Engineer: The target is a MarR family transcriptional regulator from a Gemmatimonadales bacterium, and the starting design is an 88-residue minibinder.

Target sequence: MHKDSERFIERMGLQFETDGLPRTAGRIMGLLLLREAPLSLDDISGELGVSKGSSSTNCRLLESGGWAERVSRRGDRRDFYQVAPDMALRSLDAAQTRIKSLLALLDDALESLPAELETGRRRIRAVGDFHRFLVSELQDIMERWARIESAPAESGSDLGEGSHD

Starting design: MSEDSFSPEDRELIRRFRRLARRRAREVLRDRVIRSKEEFEEVMYDIFDEVMNEVAGDRDPSADVFYYAVRLHMADYAEIYEDARRRR

Modelled complex:
Amino acid sequence: MHKDSERFIERMGLQFETDGLPRTAGRIMGLLLLREAPLSLDDISGELGVSKGSSSTNCRLLESGGWAERVSRRGDRRDFYQVAPDMALRSLDAAQTRIKSLLALLDDALESLPAELETGRRRIRAVGDFHRFLVSELQDIMERWARIESAPAESGSDLGEGSHD
Amino acid sequence: MSEDSFSPEDRELIRRFRRLARRRAREVLRDRVIRSKEEFEEVMYDIFDEVMNEVAGDRDPSADVFYYAVRLHMADYAEIYEDARRRR
Repeated sequence: MHKDSERFIERMGLQFETDGLPRTAGRIMGLLLLREAPLSLDDISGELGVSKGSSSTNCRLLESGGWAERVSRRGDRRDFYQVAPDMALRSLDAAQTRIKSLLALLDDALESLPAELETGRRRIRAVGDFHRFLVSELQDIMERWARIESAPAESGSDLGEGSHD
Repeated sequence: MSEDSFSPEDRELIRRFRRLARRRAREVLRDRVIRSKEEFEEVMYDIFDEVMNEVAGDRDPSADVFYYAVRLHMADYAEIYEDARRRR
């Protein structure tokens, strides 16, 4: 493996760890970004010097976050992983889904918590209001990014499309 | 994701996973010298994969259930690690 590739992979690991995510997931993400073809769990384990179980768990974490996708090959029972082709949109969708789950929790709490918990209920409602705003903003961001990705390269620098077409 | 939003079947999967993973971790660590936090985390990820495949069988859990289970497992590892250190 090229020295600069190894450095990038390790730095991706450190970046994930800084963000509270597993360091091995970041290393795998870095490896997948550099590879043109899908990798098996054995390939990932061998290239990074990590166990197959660690590779499996962290690949599934990357999949759940929208960064990687599992693919199969005809006649091969092994799991292969690659960078998700629409990683940006998938990762934003995963984040939005997690925020919606928090909102469901908060809504349930407001239905079940005692009415006399006035300050707590007010705080919960405020947290909910903010996260409803985030869900709406994330939806708009994903829609705008999808249009940017689908625009022809030479016309992509001219984003004159208006909201009122 | 709150565990309360999961189906009864998913909640049972998480409970069984947690019980078996704790037991397996204690067995693995009883006779093993762990030299770094990174090595400990690799051991815990191996245990997660082994146990999750056992309790899920050929049915993959949803992404939300899987993510919750990993978070729960990683929150548990510090306690298990401290127990293993006290026994050495």

How does the binder sit?

Analyst: All the structures and binding outcomes here are computed, not measured. The binder's second helix lies along the target's V50 to T57 stretch, with binder Y45 also reaching target P22. Its third helix meets target R60, L61, S64 and R98.

Engineer: The first round is E42→V + A63→N. Binder E42 rests on target V50 and hydrogen-bonds to the S51 backbone, while A63 touches target S64. What happens?

Analyst: The variant is expected to be a much weaker binder than the start. It has no reliable pose. Valine cannot make glutamate's hydrogen bond, which may matter, but either edit could be responsible.

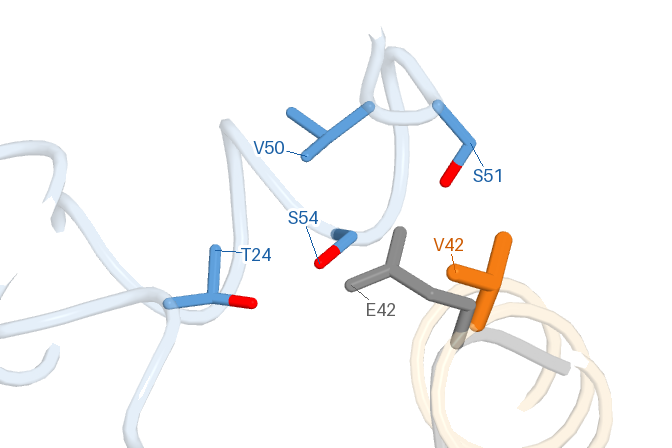
E42→V is laid onto the earlier pose, with the old side chain gray, the new one orange, and target T24, V50, S51 and S54 blue. Here and below, any dashes link polar atoms that lie close in one sampled model; the text goes by what most predictions agree on, which may be fewer bonds.

Engineer: What about D49→S + D60→A? Binder D49 touches target G53 and hydrogen-bonds to S56, and D60, in a loop, forms a salt bridge with target R70.

Analyst: A much weaker binder is expected, so the start stays. No dependable pose emerges. Removing both carboxylates plausibly costs those polar links.

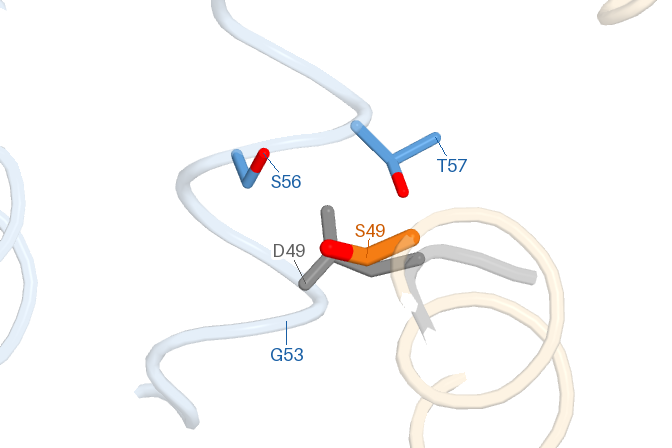
D49→S is shown with target G53, S56 and T57.

Engineer: Next is E42→D + Y45→F. Binder E42 meets target V50 and S51, while Y45 lies against target P22, S54 and T57, its backbone bonding to T57.

Analyst: This is expected to be a stronger binder, and both edits carry forward. D42 keeps the S51 backbone bond and adds one to target S54. F45 keeps tyrosine's packing, though not the backbone bond. Binder E41 gains hydrogen bonds to target T24, while D46 loses one to target S54. The shorter acid may fit this serine-rich spot better, and the ring's hydroxyl seems dispensable, but the two effects cannot be separated.

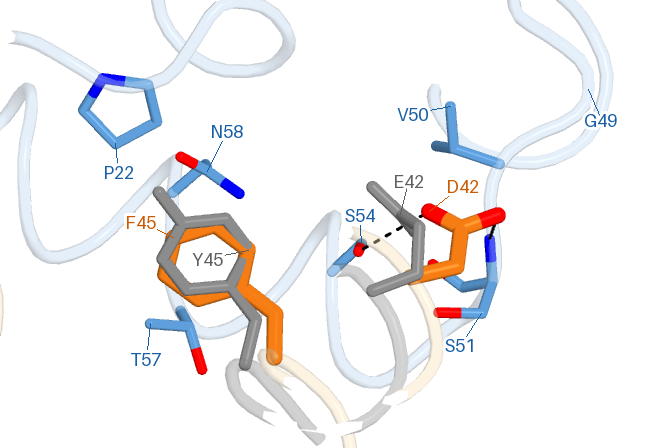
Y45→F and E42→D appear with target P22, V50, S51, S54 and T57.

Engineer: And F45→N + F66→V? Binder F45 covers target P22, S54 and T57, and F66, on the third helix, covers target T57, R60 and L61.

Analyst: Against the running best, it is expected to be a much weaker binder. Its placement is uncertain. Losing both rings probably strips nonpolar packing from both helices.

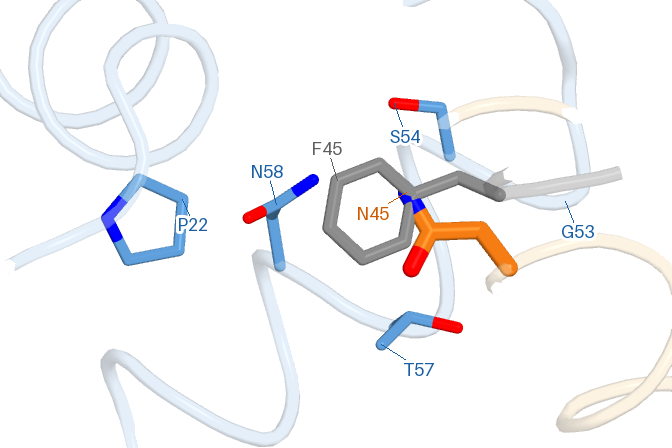
F45→N is drawn among target P22, G53, S54, T57 and N58.

Engineer: Take F45→M + D46→F + D49→L. Beside F45's patch at target P22, binder D46 hydrogen-bonds to target S51 and G53, and D49 to target S56.

Analyst: That is expected to be a far weaker binder. With no trustworthy pose, I can only infer that greasy side chains suit these hydroxyl and backbone groups poorly, or that flexible methionine cannot replace a flat ring.

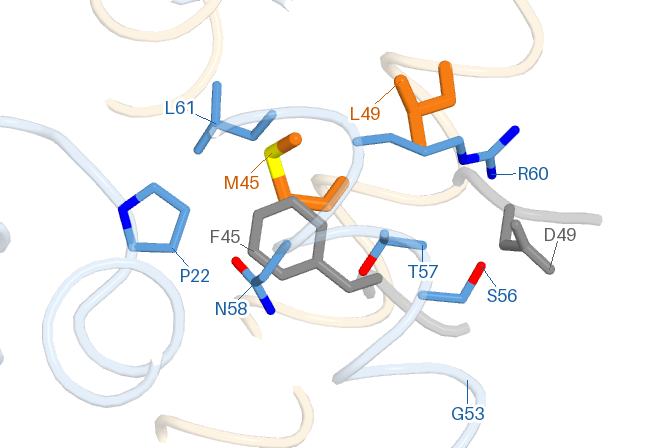
F45→M and D49→L are shown near target P22, G53, S56, T57 and R60.

Engineer: How does F45→D + A63→G + F66→Y fare? Binder F45 and F66 share target T57, with F45 also on P22 and F66 on R60 and L61. Binder A63 touches target S64.

Analyst: It is expected to be a weaker binder. D45 hydrogen-bonds to target S54 and N58 but leaves P22 and T57, Y66 retains only target R60, and G63 just grazes S64. Binder E41 loses target T24 and nears the like-charged E17, and binder D42 loses its S51 bond. The new polar contacts apparently do not repay these losses.

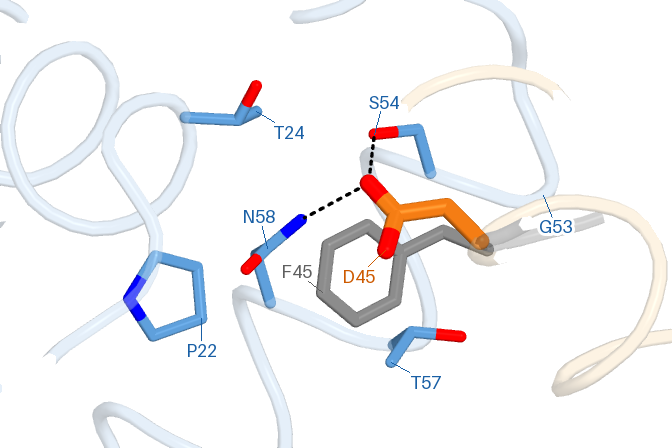
F45→D appears with target P22, T24, S54, T57 and N58.

Engineer: Now K37→L + E38→L + E41→K, all on the second helix. Binder K37 and E38 form salt bridges with target E17 and R23 respectively, and E41 touches R23 and bonds to target T24.

Analyst: The expectation is a much weaker binder. No pose is convincing. Leucines cannot keep the salt bridges, and lysine would put positive charge near R23, so poorer charge matching is a likely cause.

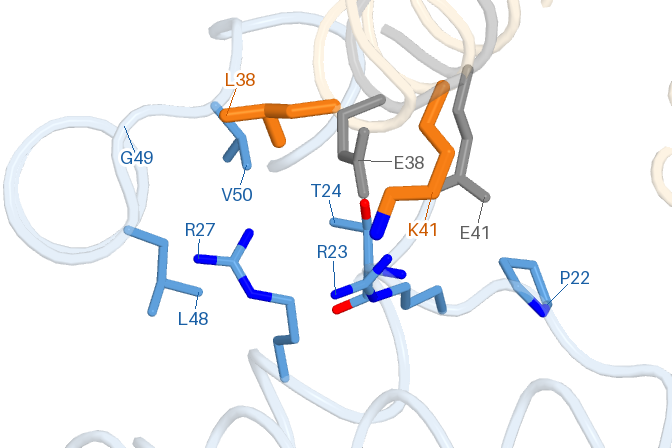
E41→K and E38→L are laid onto the earlier pose beside target P22, R23, T24 and R27.

Engineer: What of E41→R + F45→S? That changes the binder's acid at target R23 and T24, and its ring on target P22, S54 and T57.

Analyst: It too is expected to be a much weaker binder, and its position is unresolved. Arginine may repel R23, and serine probably covers little of the ring's patch.

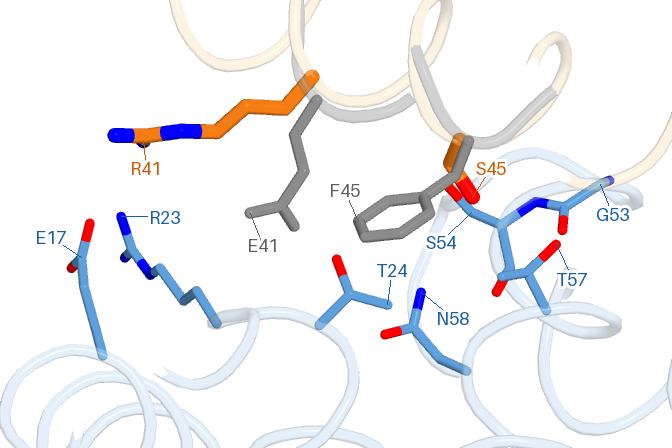
E41→R and F45→S are overlaid on the earlier pose with target E17, R23, T24, S54 and T57.

Engineer: And F45→S + V70→S? Binder F45 has those same partners, and V70, on the third helix, leans on target L61.

Analyst: A far weaker binder is expected here, with no settled pose. Small polar side chains presumably leave both nonpolar contacts unfilled.

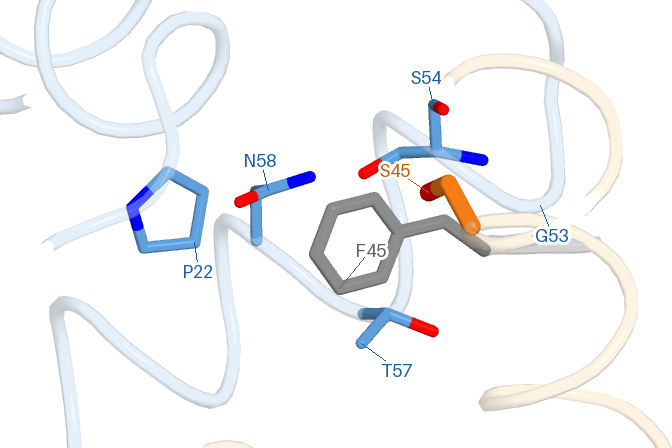
F45→S is shown with target P22, G53, S54, T57 and N58.

Engineer: This round is D49→H + A63→G + R71→M. Binder D49 meets target G53 and S56, A63 touches target S64, and R71, on the third helix, has no lasting partner.

Analyst: It is expected to be a stronger binder and becomes the running best. H49 stays on G53 without the S56 bond, G63 skims S64, and M71 brushes target G20 and L21. Such light contacts do not explain the gain, though removing a charge near leucine may help.

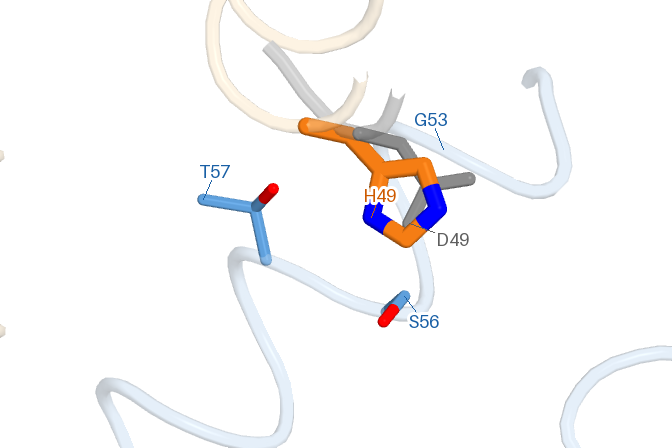
D49→H appears beside target G53, S56 and T57.

Engineer: What does F48→Y + H49→S do? Binder F48 sits against target T57, and H49 against target G53.

Analyst: The result is expected to be a much weaker binder. Yet both contacts persist, the S49 backbone bonds to T57, and binder F45 adds target N58 and L61. The contacts leave this drop unexplained.

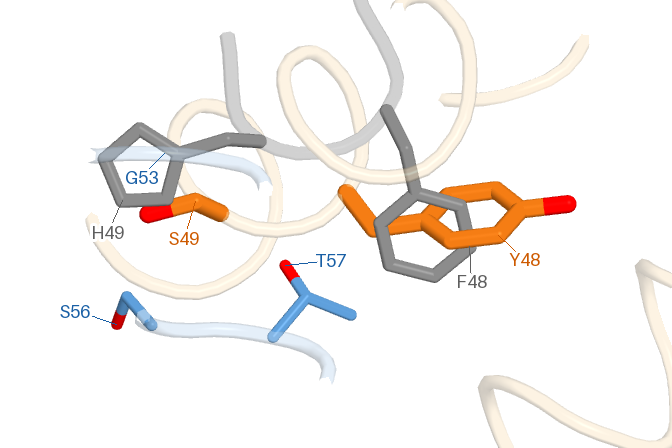
H49→S and F48→Y are drawn with target G53, S56 and T57.

Engineer: Consider D42→H + F48→A + P61→L. Binder D42 bonds to target S51 and S54, F48 touches target T57, and the loop residue P61 hardly reaches target R60.

Analyst: That is expected to be a far weaker binder. It cannot be placed with confidence. Histidine may disrupt aspartate's bonds, alanine offers less packing, and losing proline could loosen the loop.

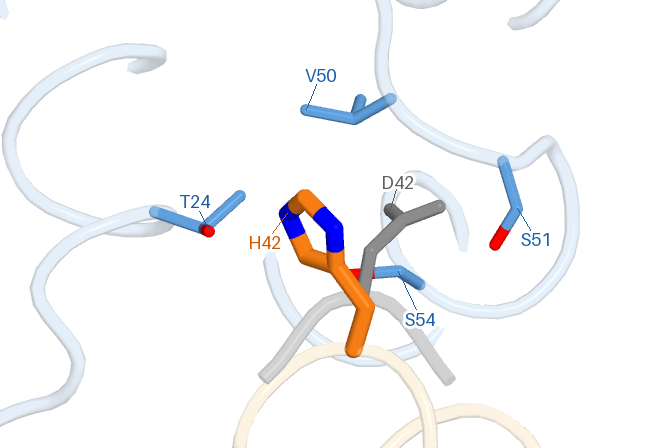
D42→H is shown near target T24, V50, S51 and S54.

Engineer: How about E38→Y + E41→Y + D46→G? Binder E38 pairs with target R23, E41 bonds to target R23 and T24, and D46 to target S51.

Analyst: A much weaker binder is expected, and no clear pose forms. Tyrosines lack the charge that complements R23, and glycine may destabilize the helix as well as removing a hydrogen bond.

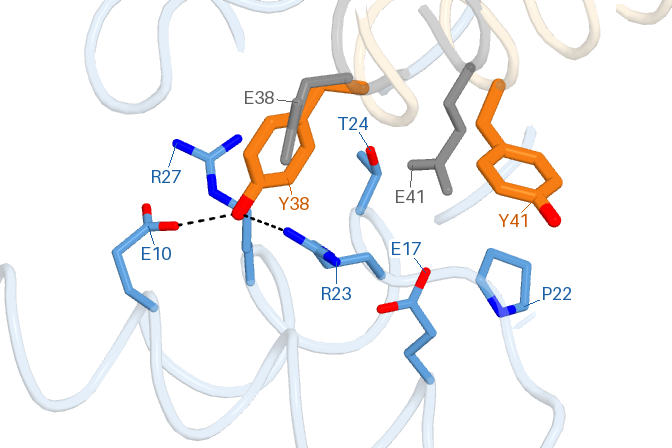
E38→Y and E41→Y appear with target E17, P22, R23, T24 and R27.

Engineer: Then F45→H + V70→M, where binder F45 lies on target P22, S54 and T57, and V70 on target L61?

Analyst: This is expected to be a much weaker binder. H45 hydrogen-bonds to target S54 and N58 but loses P22, while M70 still touches L61. The echo of D45 suggests that covering P22 matters more than adding polar bonds, although M70 may contribute.

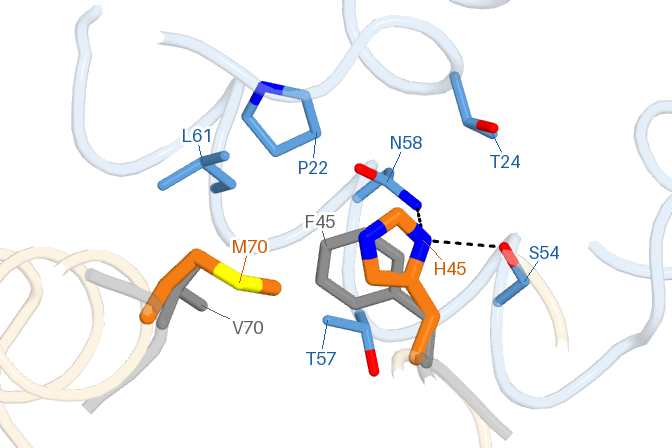
F45→H and V70→M are shown with target P22, S54, T57, N58 and L61.

Engineer: Next is A56→K + Y67→W. Binder A56, on the second helix, has no regular contact, and Y67, on the third, rests against target L61 and R98.

Analyst: It is expected to be a much stronger binder, and both edits join the running best. The new tryptophan keeps those partners and adds target L21, S64, G65 and the target's own W67. Binder M71 now reaches L61, F45 adds target N58, and K37 pairs with target E17, while E38 leaves target R23. K56 makes no lasting contact, so the larger ring filling a partly nonpolar pocket is the likelier cause, though it is never tried alone.

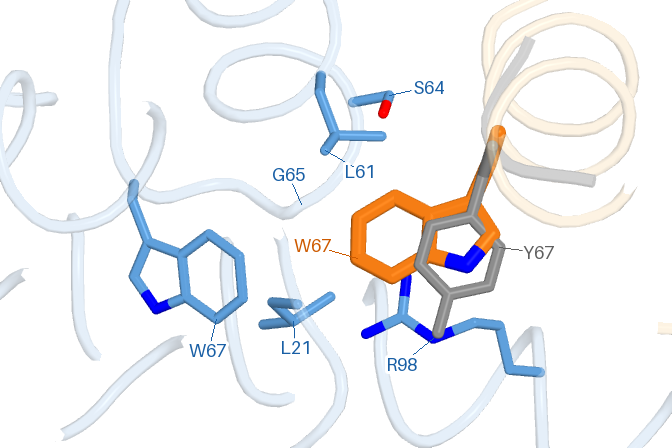
Binder Y67→W is drawn among target L21, L61, S64, G65, W67 and R98.

Engineer: And S2→D + M71→K? Binder S2, in a loop, grazes target L105, and M71 lies against target L61.

Analyst: The pair is expected to give a much weaker binder. D2 still grazes L105, but K71 holds no contact and binder F45 loses target N58. Charge beside L61 seems unfavorable, which fits the earlier gain in the round that replaces R71.

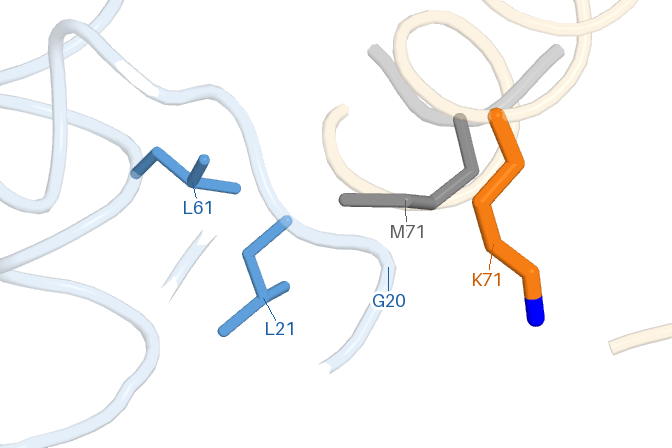
M71→K appears with target G20, L21 and L61.

Engineer: What about E41→M + F48→Y + V70→I? Binder E41 touches target P22 and bonds to R23 and T24, F48 meets target T57, and V70 meets target L61.

Analyst: It is expected to be a far weaker binder. M41 keeps only P22, Y48 stays on T57, and I70 leaves L61 for a glancing touch on T57. Binder D42 also loses target S51. The missing hydrogen bonds are a plausible cause, but no edit is isolated.

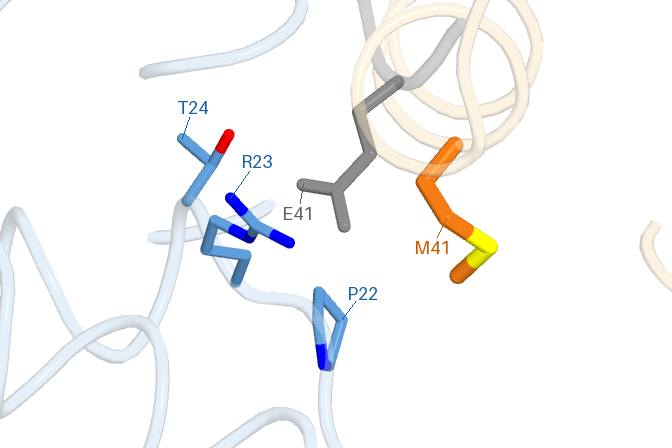
E41→M is shown beside target P22, R23 and T24.

Engineer: Which design comes out best overall?

Analyst: The one carrying E42→D + Y45→F + D49→H + A56→K + A63→G + Y67→W + R71→M. It is expected to be a much stronger binder than the start, and its interface is confidently predicted.

Final design: MSEDSFSPEDRELIRRFRRLARRRAREVLRDRVIRSKEEFEDVMFDIFHEVMNEVKGDRDPSGDVFWYAVMLHMADYAEIYEDARRRR

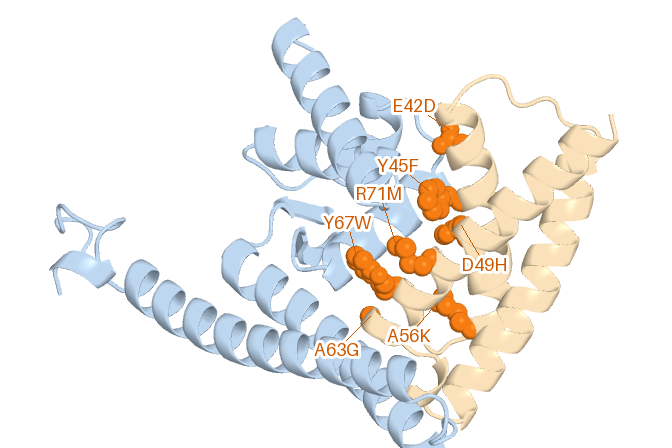
The final complex shows the target in pale blue and the binder in pale orange, with side chains that differ from the start as orange spheres.

Engineer: So what does this target want from a binder?

Analyst: On the binder's second helix, the predictions favor acids that accept hydrogen bonds: E41 at target R23 and T24, and D42 and D46 around target S51. They also favor a nonpolar ring at 45, covering target P22 and T57, supported by binder F48 and H49. On the third helix, they favor tryptophan at 67 among target L21, L61 and R98, with binder F66 on target T57 and R60, and nonpolar V70 and M71 against target L61.

The edits always come in groups, so these preferences are inferences. With that caution, the predictions argue against polar replacements at binder 45, losing the acids at 41, 42 or 46, tyrosine at 48, serine at 49, and positive charge at 41 or 71.